User: What surface does this nanobody cover on its target, a DUF2007 domain-containing protein from Chitinophagaceae?

Target: MKTSFSPEIITAVKNELAQLDLSTIEVDGVDMLPSQCYHFGLEPAHVLFNTNCPDTLKEKVESILSKYTQDDESSSQ

Starting nanobody: QVQLQESGGGLVQPGGSLRLSCSASGSISRIVSMGWYRQALGKQRELVANITSDGITVYIDSVKGRFTISRDNAKNMVYLQMNSLKPEDTAVYFCNANIEREDDPYLMDNYWGQGTQVTVSS

Structure prediction before any mutation:
Amino acid sequence: MKTSFSPEIITAVKNELAQLDLSTIEVDGVDMLPSQCYHFGLEPAHVLFNTNCPDTLKEKVESILSKYTQDDESSSQ
Amino acid sequence: QVQLQESGGGLVQPGGSLRLSCSASGSISRIVSMGWYRQALGKQRELVANITSDGITVYIDSVKGRFTISRDNAKNMVYLQMNSLKPEDTAVYFCNANIEREDDPYLMDNYWGQGTQVTVSS
């Protein structure tokens, strides 16, 4: 159980994810925020996706996370 | 195997208050979040409020300052305190929970209750 994101990276990831919530989405006829389709948890840092999460949204979330994996505060992967 | 049961709906005058409750029971691994959606007649179901297991809350703009979501993790309960109710809040309110799948640690499923009617009549 671990993700080696520093507190600074966790904050940056949360800020980028929050930008997705500036627009609402429709999933299976239900109006919601993008953040309703995934969970970025803090203890430990992790991401879960709802099984109904649209593929395009899943790709956006994964792209955001990969930026910080590639930028690589990499002491503990 | 997961059941969500709402209670607390009813008829109230504008400016009044109601408190909705929802309990989750059954074969529950780990609740990721619980929340409330609503559906007015002839409209799509929409998010109202959500709370994650780590305490992060989200509200739609039309209810901010009037509604408060809270939880009791030990009892698998979520509550919606609705104050300063307006006729526009009239809807069926549905409890929603996102729960980790037992067979895939990267996925969660959402579950719905059957809904409780809230009517705010002038």
């Amino acid at each position: 159980m671990k993700t080696s994101f520093s507190p600074e990276i966790i904050t940056a990831v949360k800020n980028e994810l929050a930008q997705l919530d500036l627009s609402t989405i429709e999933v299976d006829g239900v109006d919601m925020l993008p953040s309703q389709c995934y969970h970025f948890g803090l203890e430990p840092a992790h991401v879960l996706f709802n099984t109904n999460c649209p593929d395009t949204l899943k790709e956006k979330v994964e792209s955001i996370l990969s930026k910080y994996t590639q930028d690589d505060e990499s002491s503990s992967q | 195997q997961v059941q969500l049961q709402e209670s607390g709906g009813g008829l109230v005058q504008p400016g009044g208050s109601l408190r909705l409750s929802c309990s989750a029971s059954g074969s529950i691994s780990r609740i990721v979040s619980m929340g409330w959606y609503r559906q007015a007649l002839g409209k799509q179901r929409e998010l109202v409020a959500n709370i994650t297991s780590d305490g992060i809350t989200v509200y739609i703009d039309s209810v901010k300052g009037r509604f408060t979501i809270s939880r009791d993790n030990a009892k698998n309960m979520v509550y919606l305190q609705m104050n300063s109710l307006k006729p526009e809040d009239t809807a069926v309110y549905f409890c929603n929970a996102n729960i980790e799948r037992e067979d895939d640690p990267y996925l969660m499923d959402n579950y719905w209750g059957q809904g409780t009617q809230v009517t705010v009549s002038s």

Expert: It covers a patch of strands, loops and a short helix. Binder framework residues Tyr37, Gln44, Arg45 and Leu47 lie against the target's Gly29 to Leu33, while CDR3 runs along the target's Leu48 to Thr51. Numbering is sequential along each chain, not by an antibody scheme. All structures and binding effects here are computed rather than measured.

User: What happens with the binder replacements N50Y and D54I in CDR2?

Expert: The design ranks far lower than the start, our reference. Binder Asn50 originally rests against target Gln36, while Asp54 has no stable contact. The variant cannot be placed reliably. Tyrosine may crowd Gln36, but neither replacement is isolated.

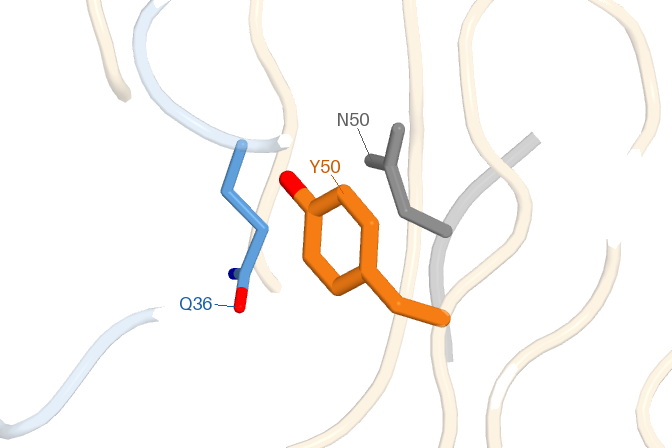
N50Y beside target Gln36, with the old side chain gray, the new one orange and target residues blue. Dashes in these pictures mark polar contacts in a single prediction; only those that persist from model to model count as bonds in the text.

User: And I28V in CDR1 with Y106T in CDR3?

Expert: This pair is computed to be favorable, and both replacements enter the reference. Binder position 28 has no lasting target contact either way, and Thr106 keeps tyrosine's backbone hydrogen bond to target Phe49. The contacts do not explain the gain or show which replacement supplies it.

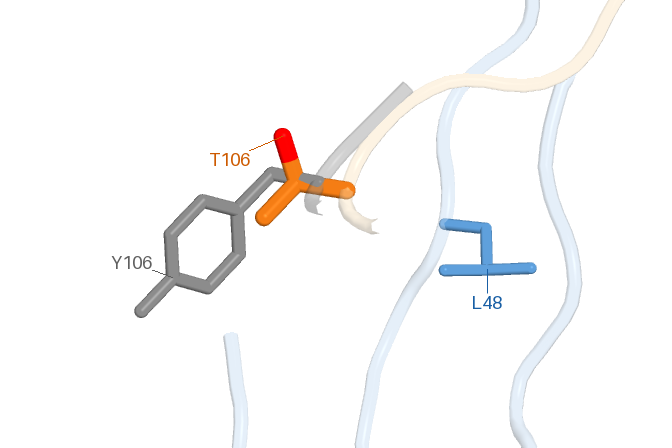
Y106T near target Leu48.

User: How about N50V with D109S?

Expert: The result is far inferior by the score, with no dependable binding geometry. In the reference, binder Asn50 meets target Gln36, and CDR3's Asp109 hydrogen-bonds to target Thr51. Valine is nonpolar and serine has less reach, so either could matter.

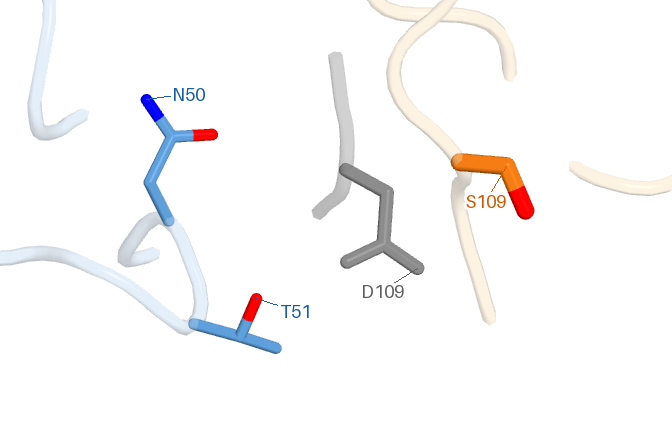
D109S near target Asn50 and Thr51, with the variant laid onto the earlier pose.

User: What do R101N and L107D do in CDR3?

Expert: Together they rank much lower, and the placement becomes uncertain. Binder Arg101 only grazes target Thr51, whereas Leu107 lies against target Phe49 and Thr51. A charge beside that aromatic ring is plausibly costly, though R101N may also contribute.

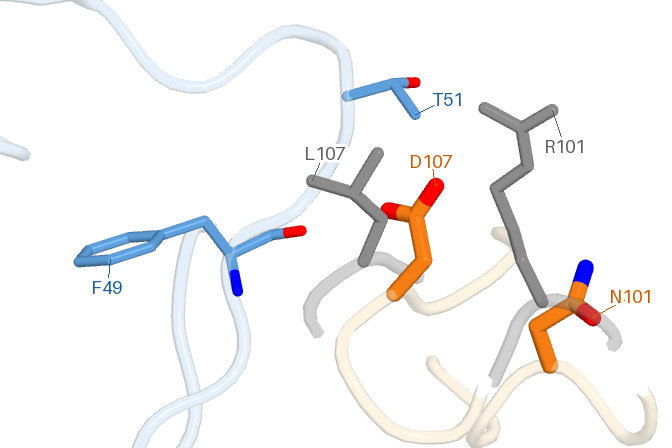
L107D and R101N with target Phe49 and Thr51.

User: Suppose we combine L107A and D109F.

Expert: That is computed to be strongly unfavorable, and no trustworthy complex emerges. Alanine offers less surface to target Phe49 and Thr51 than leucine, and phenylalanine cannot reproduce aspartate's side-chain hydrogen bonding. Their effects cannot be separated.

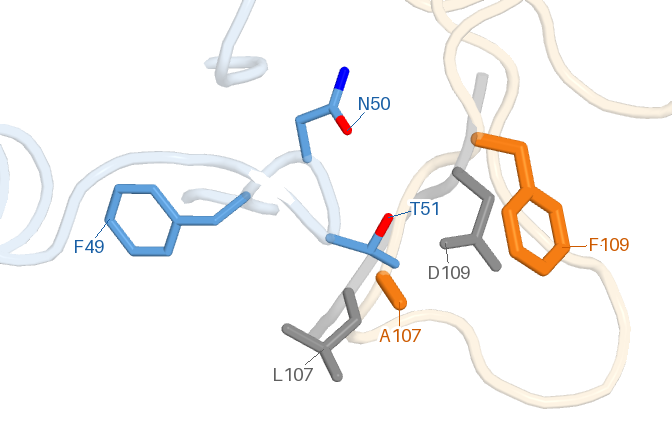
L107A and D109F with target Phe49, Asn50 and Thr51.

User: What about R101Y alone?

Expert: It ranks far below the reference. Tyrosine, like arginine, just brushes target Thr51, while binder Leu47 loses contact with target Met32. These small changes leave the size of the drop unexplained.

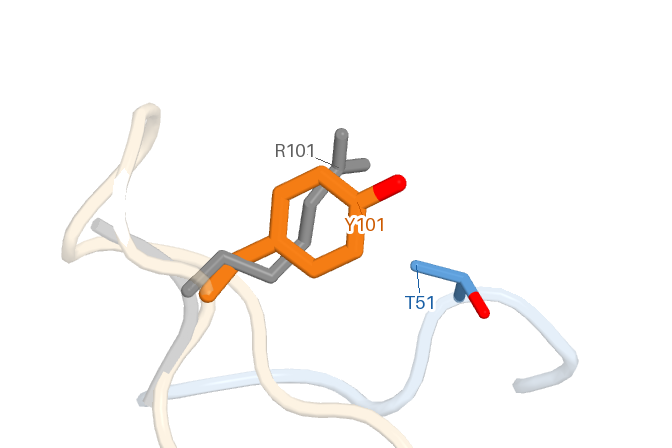
R101Y near target Thr51.

User: How does V32D in CDR1 fare?

Expert: By the score, it is greatly inferior. Binder Val32 sits against target His39, and aspartate keeps that contact while adding a hydrogen bond. But the binder shifts. Despite new contacts with target Leu33, Gln36 and His39, binder Gln44 loses target Gly29, and Arg45 loses target Val30 and its backbone bond to Asp31. The new bond apparently cannot pay for the disturbed framework.

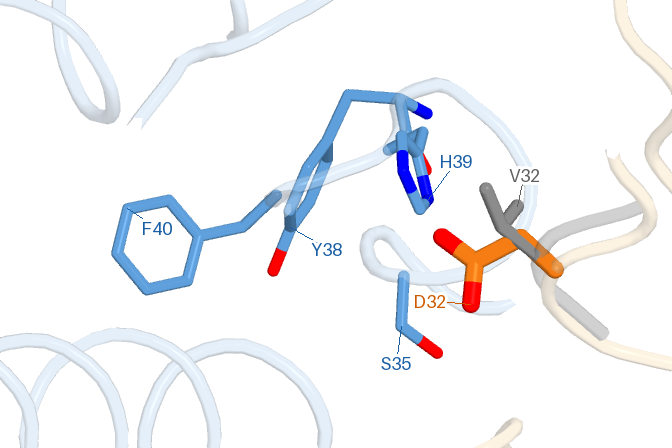
V32D with target Ser35, Tyr38, His39 and Phe40, the old binder laid onto the new pose.

User: And V32L at the same position?

Expert: Leucine is computed to be very unfavorable. It still meets target His39, and binder Trp112 gains target Val30, but binder Met108 loses His39 and Leu47 loses target Met32. Shape seems to matter here as well as hydrophobicity.

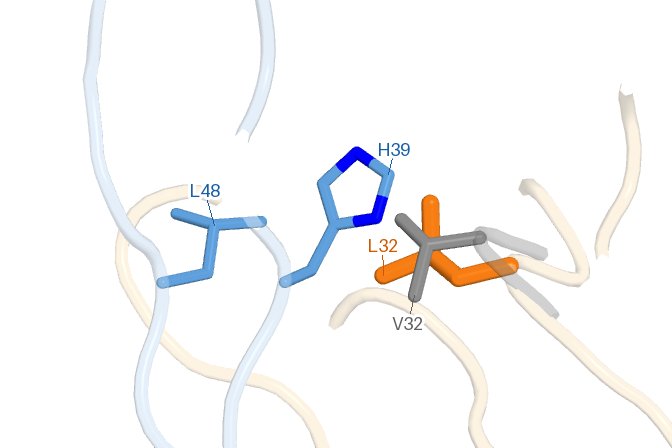
V32L with target His39 and Leu48.

User: What does D109G do?

Expert: The design ranks much lower. The hydrogen bond to target Thr51 disappears, binder Thr106 and Leu107 both lose target Phe49, and binder Gln44 loses target Gly29. This suggests aspartate helps hold CDR3 in place, while glycine lets it loosen.

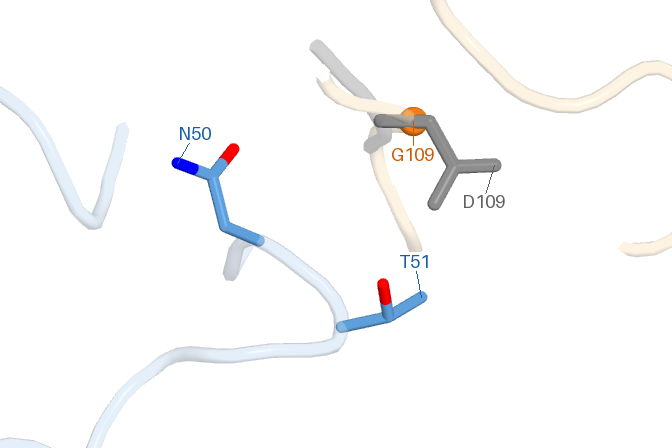
D109G near target Asn50 and Thr51.

User: What about N110F in CDR3?

Expert: It is superior by the score and joins the reference. Asparagine only skims target Asn50 and Asn52, whereas phenylalanine nestles against target Met32, Gln36 and Asn50. Binder Asn98 also gains a hydrogen bond to the Gln36 backbone, and Met108 adds side-chain contact with target Phe49. The ring appears to fill underused space.

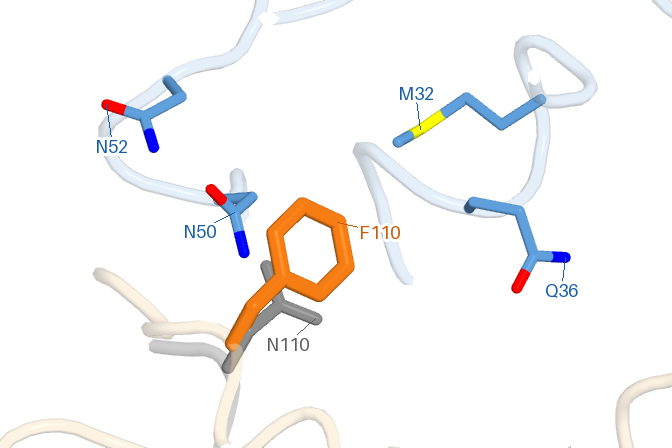
N110F with target Met32, Gln36, Asn50 and Asn52.

User: How does F110L compare?

Expert: It ranks far lower. Leucine loses target Gln36 and hardly reaches Met32 and Asn50. Binder Trp112 gains target Val30, but Gln44 loses target Gly29 and Asp31, and Leu47 loses Met32. Leucine probably cannot span the space the ring occupies.

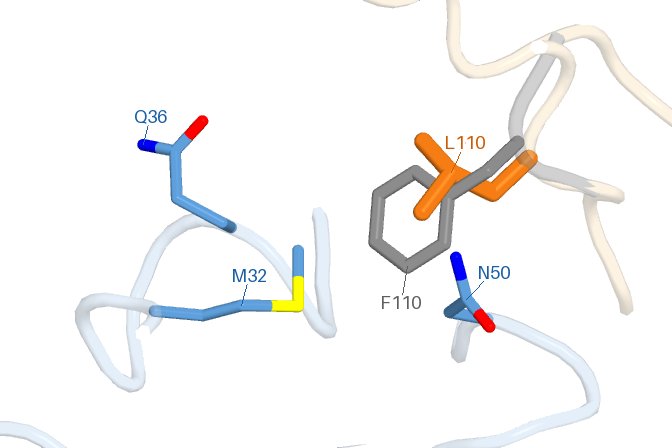
F110L with target Met32, Gln36 and Asn50.

User: And F110M?

Expert: Methionine is computed to be unfavorable, though less severely than leucine. It retains target Met32 and Gln36 but loses Asn50. Binder Tyr37 gains a hydrogen bond to Gln36, while Asn98 loses its own, and Met108 loses side-chain contacts with target Leu48 and Phe49. A long, flexible chain seems only a partial substitute for the ring.

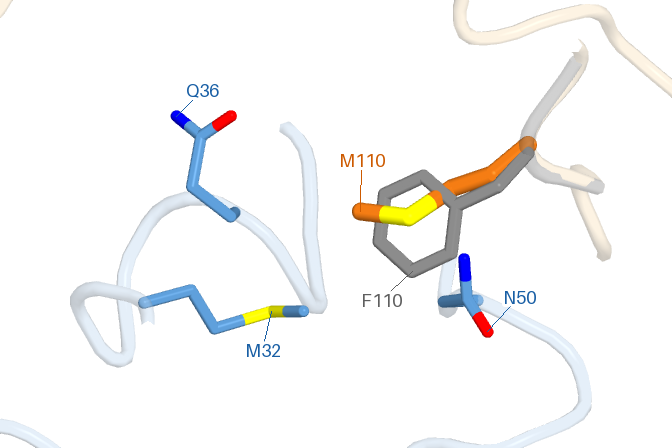
F110M with target Met32, Gln36 and Asn50.

User: What is the effect of P105G in CDR3?

Expert: It ranks about level, so the reference keeps proline. Both residues make only glancing contact with target Leu48, and a new hydrogen bond from binder Tyr37 to target Gln36 brings no clear benefit. Proline's rigidity appears dispensable here.

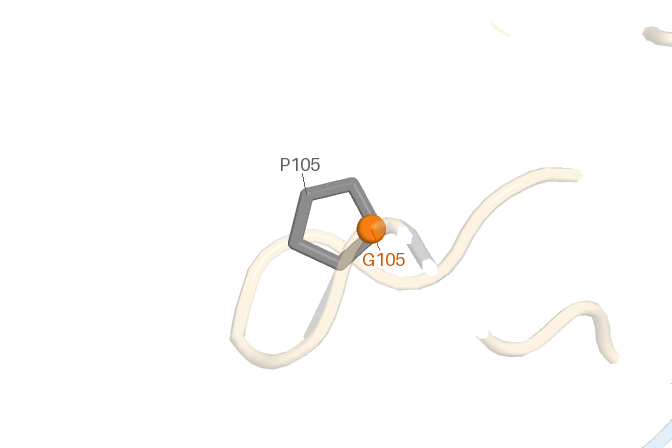
P105G, with no target residue close enough to draw.

User: And T106M next door?

Expert: This is computed to be roughly neutral, and threonine stays. Both residues hydrogen-bond to target Phe49 through the backbone, which probably explains the tolerance for different side chains.

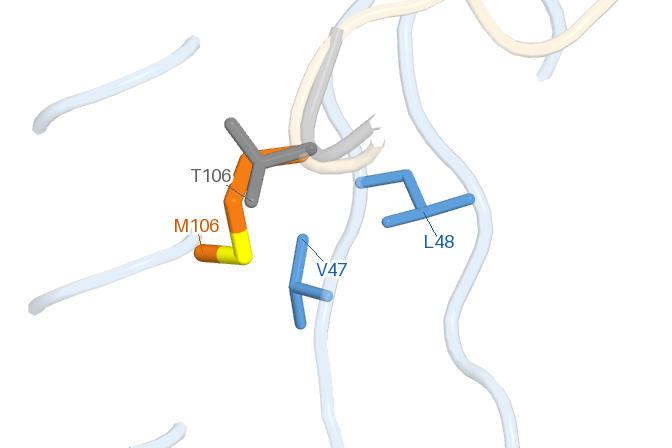
T106M near target Val47 and Leu48.

User: How does V58Y in CDR2 turn out?

Expert: It is far inferior by the score. Valine and tyrosine both contact target Leu33, and new hydrogen bonds form from binder Arg30 to target His39 and from Tyr37 to target Asp31 and Gln36. However, Tyr37 loses target Met32, and Gln44 loses target Gly29 and Asp31. The larger ring may unseat the framework.

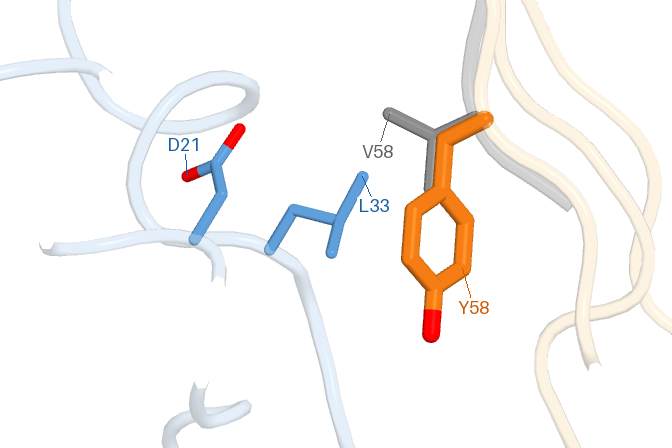
V58Y with target Asp21 and Leu33, the old binder laid onto the new pose.

User: What about T106D with M108I?

Expert: The pair ranks much lower and cannot be positioned with confidence. In the reference, binder Met108 contacts target Tyr38, His39, Leu48, Phe49 and Asn50, with backbone bonds to Phe49 and Thr51. Shorter, branched isoleucine may fit poorly there, but the new charge at 106 could also disturb that position's bond to Phe49.

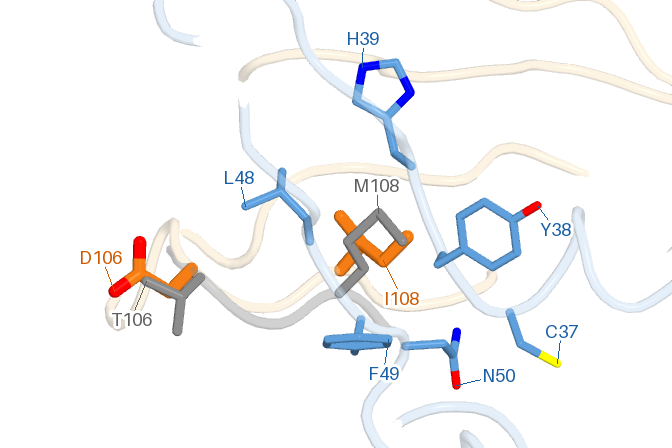
M108I and T106D with target Cys37, Tyr38, His39, Leu48, Phe49 and Asn50.

User: And N98A with D109Y, both in CDR3?

Expert: They are computed to be highly unfavorable, leaving the binding arrangement unresolved. Binder Asn98 normally hydrogen-bonds to target Asn50 and the Gln36 backbone, and Asp109 to target Thr51. Alanine has no polar side chain and tyrosine is much bulkier than aspartate, so both may contribute.

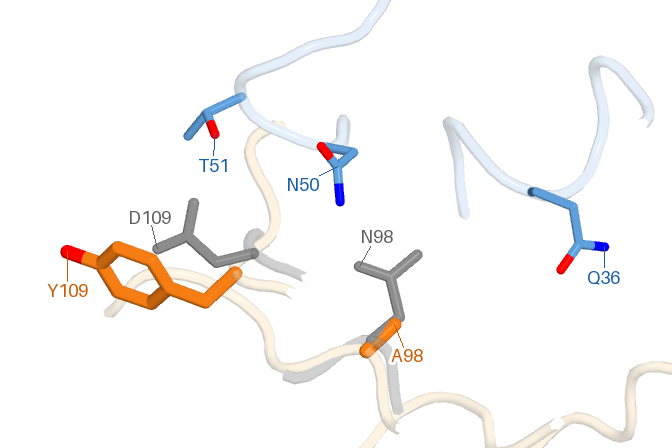
D109Y and N98A with target Gln36, Asn50 and Thr51, the variant laid onto the earlier pose.

User: What does V32I do?

Expert: It is about equal by the score, so valine remains. Isoleucine keeps target His39 and adds Leu48 without a clear gain. Like valine, and unlike leucine or aspartate, it branches at the beta carbon, which may be the shape this site prefers.

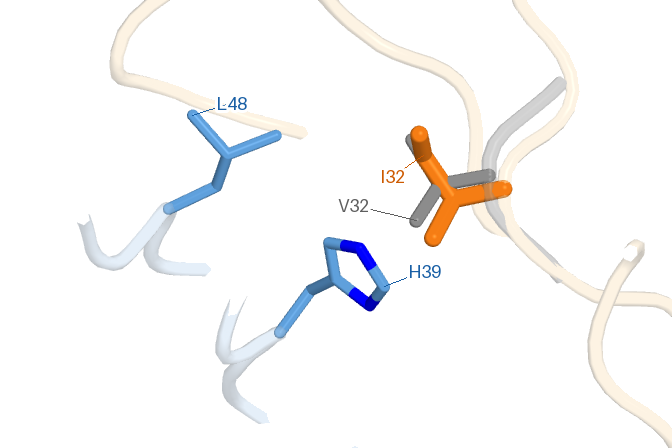
V32I with target His39 and Leu48.

User: Which design is best overall?

Expert: The reference carrying I28V, Y106T and N110F ranks far higher than the start, and its interface is predicted with confidence.

Final nanobody: QVQLQESGGGLVQPGGSLRLSCSASGSVSRIVSMGWYRQALGKQRELVANITSDGITVYIDSVKGRFTISRDNAKNMVYLQMNSLKPEDTAVYFCNANIEREDDPTLMDFYWGQGTQVTVSS

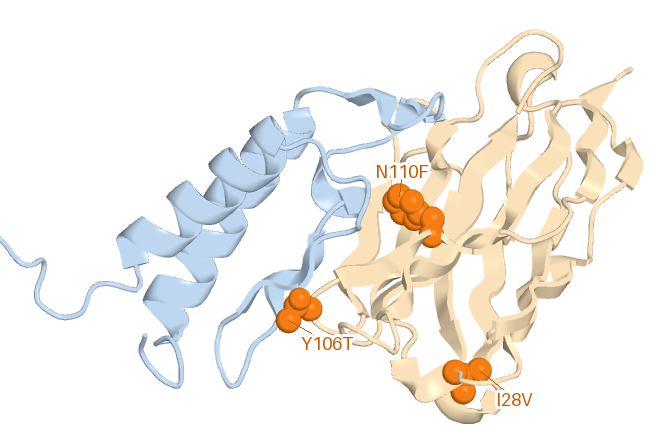
The whole final complex, with the target pale blue, the binder pale orange and side chains that differ from the start as orange spheres.

User: What does this target want from a binder?

Expert: The predictions favor a CDR3 whose backbone pairs with target Phe49 and Thr51, with an aromatic ring at binder 110 against target Met32, Gln36 and Asn50, and aspartate at 109 bonding to Thr51. Hydrophobic Leu107 and Met108 and polar Asn98 and Asn50 on the binder look worth keeping, though they are only replaced in pairs. Binder 32 suits a beta-branched hydrophobic residue against target His39, and 58 suits compact valine against target Leu33. Binder 105 and 106 allow some variation.

The predictions also favor preserving the contacts of binder Tyr37, Gln44, Arg45 and Leu47 with target Gly29 to Leu33. They argue against aspartate or leucine at binder 32, tyrosine at 58 or 101, glycine at 109, leucine or methionine at 110, and new hydrogen bonds gained at the expense of those framework contacts.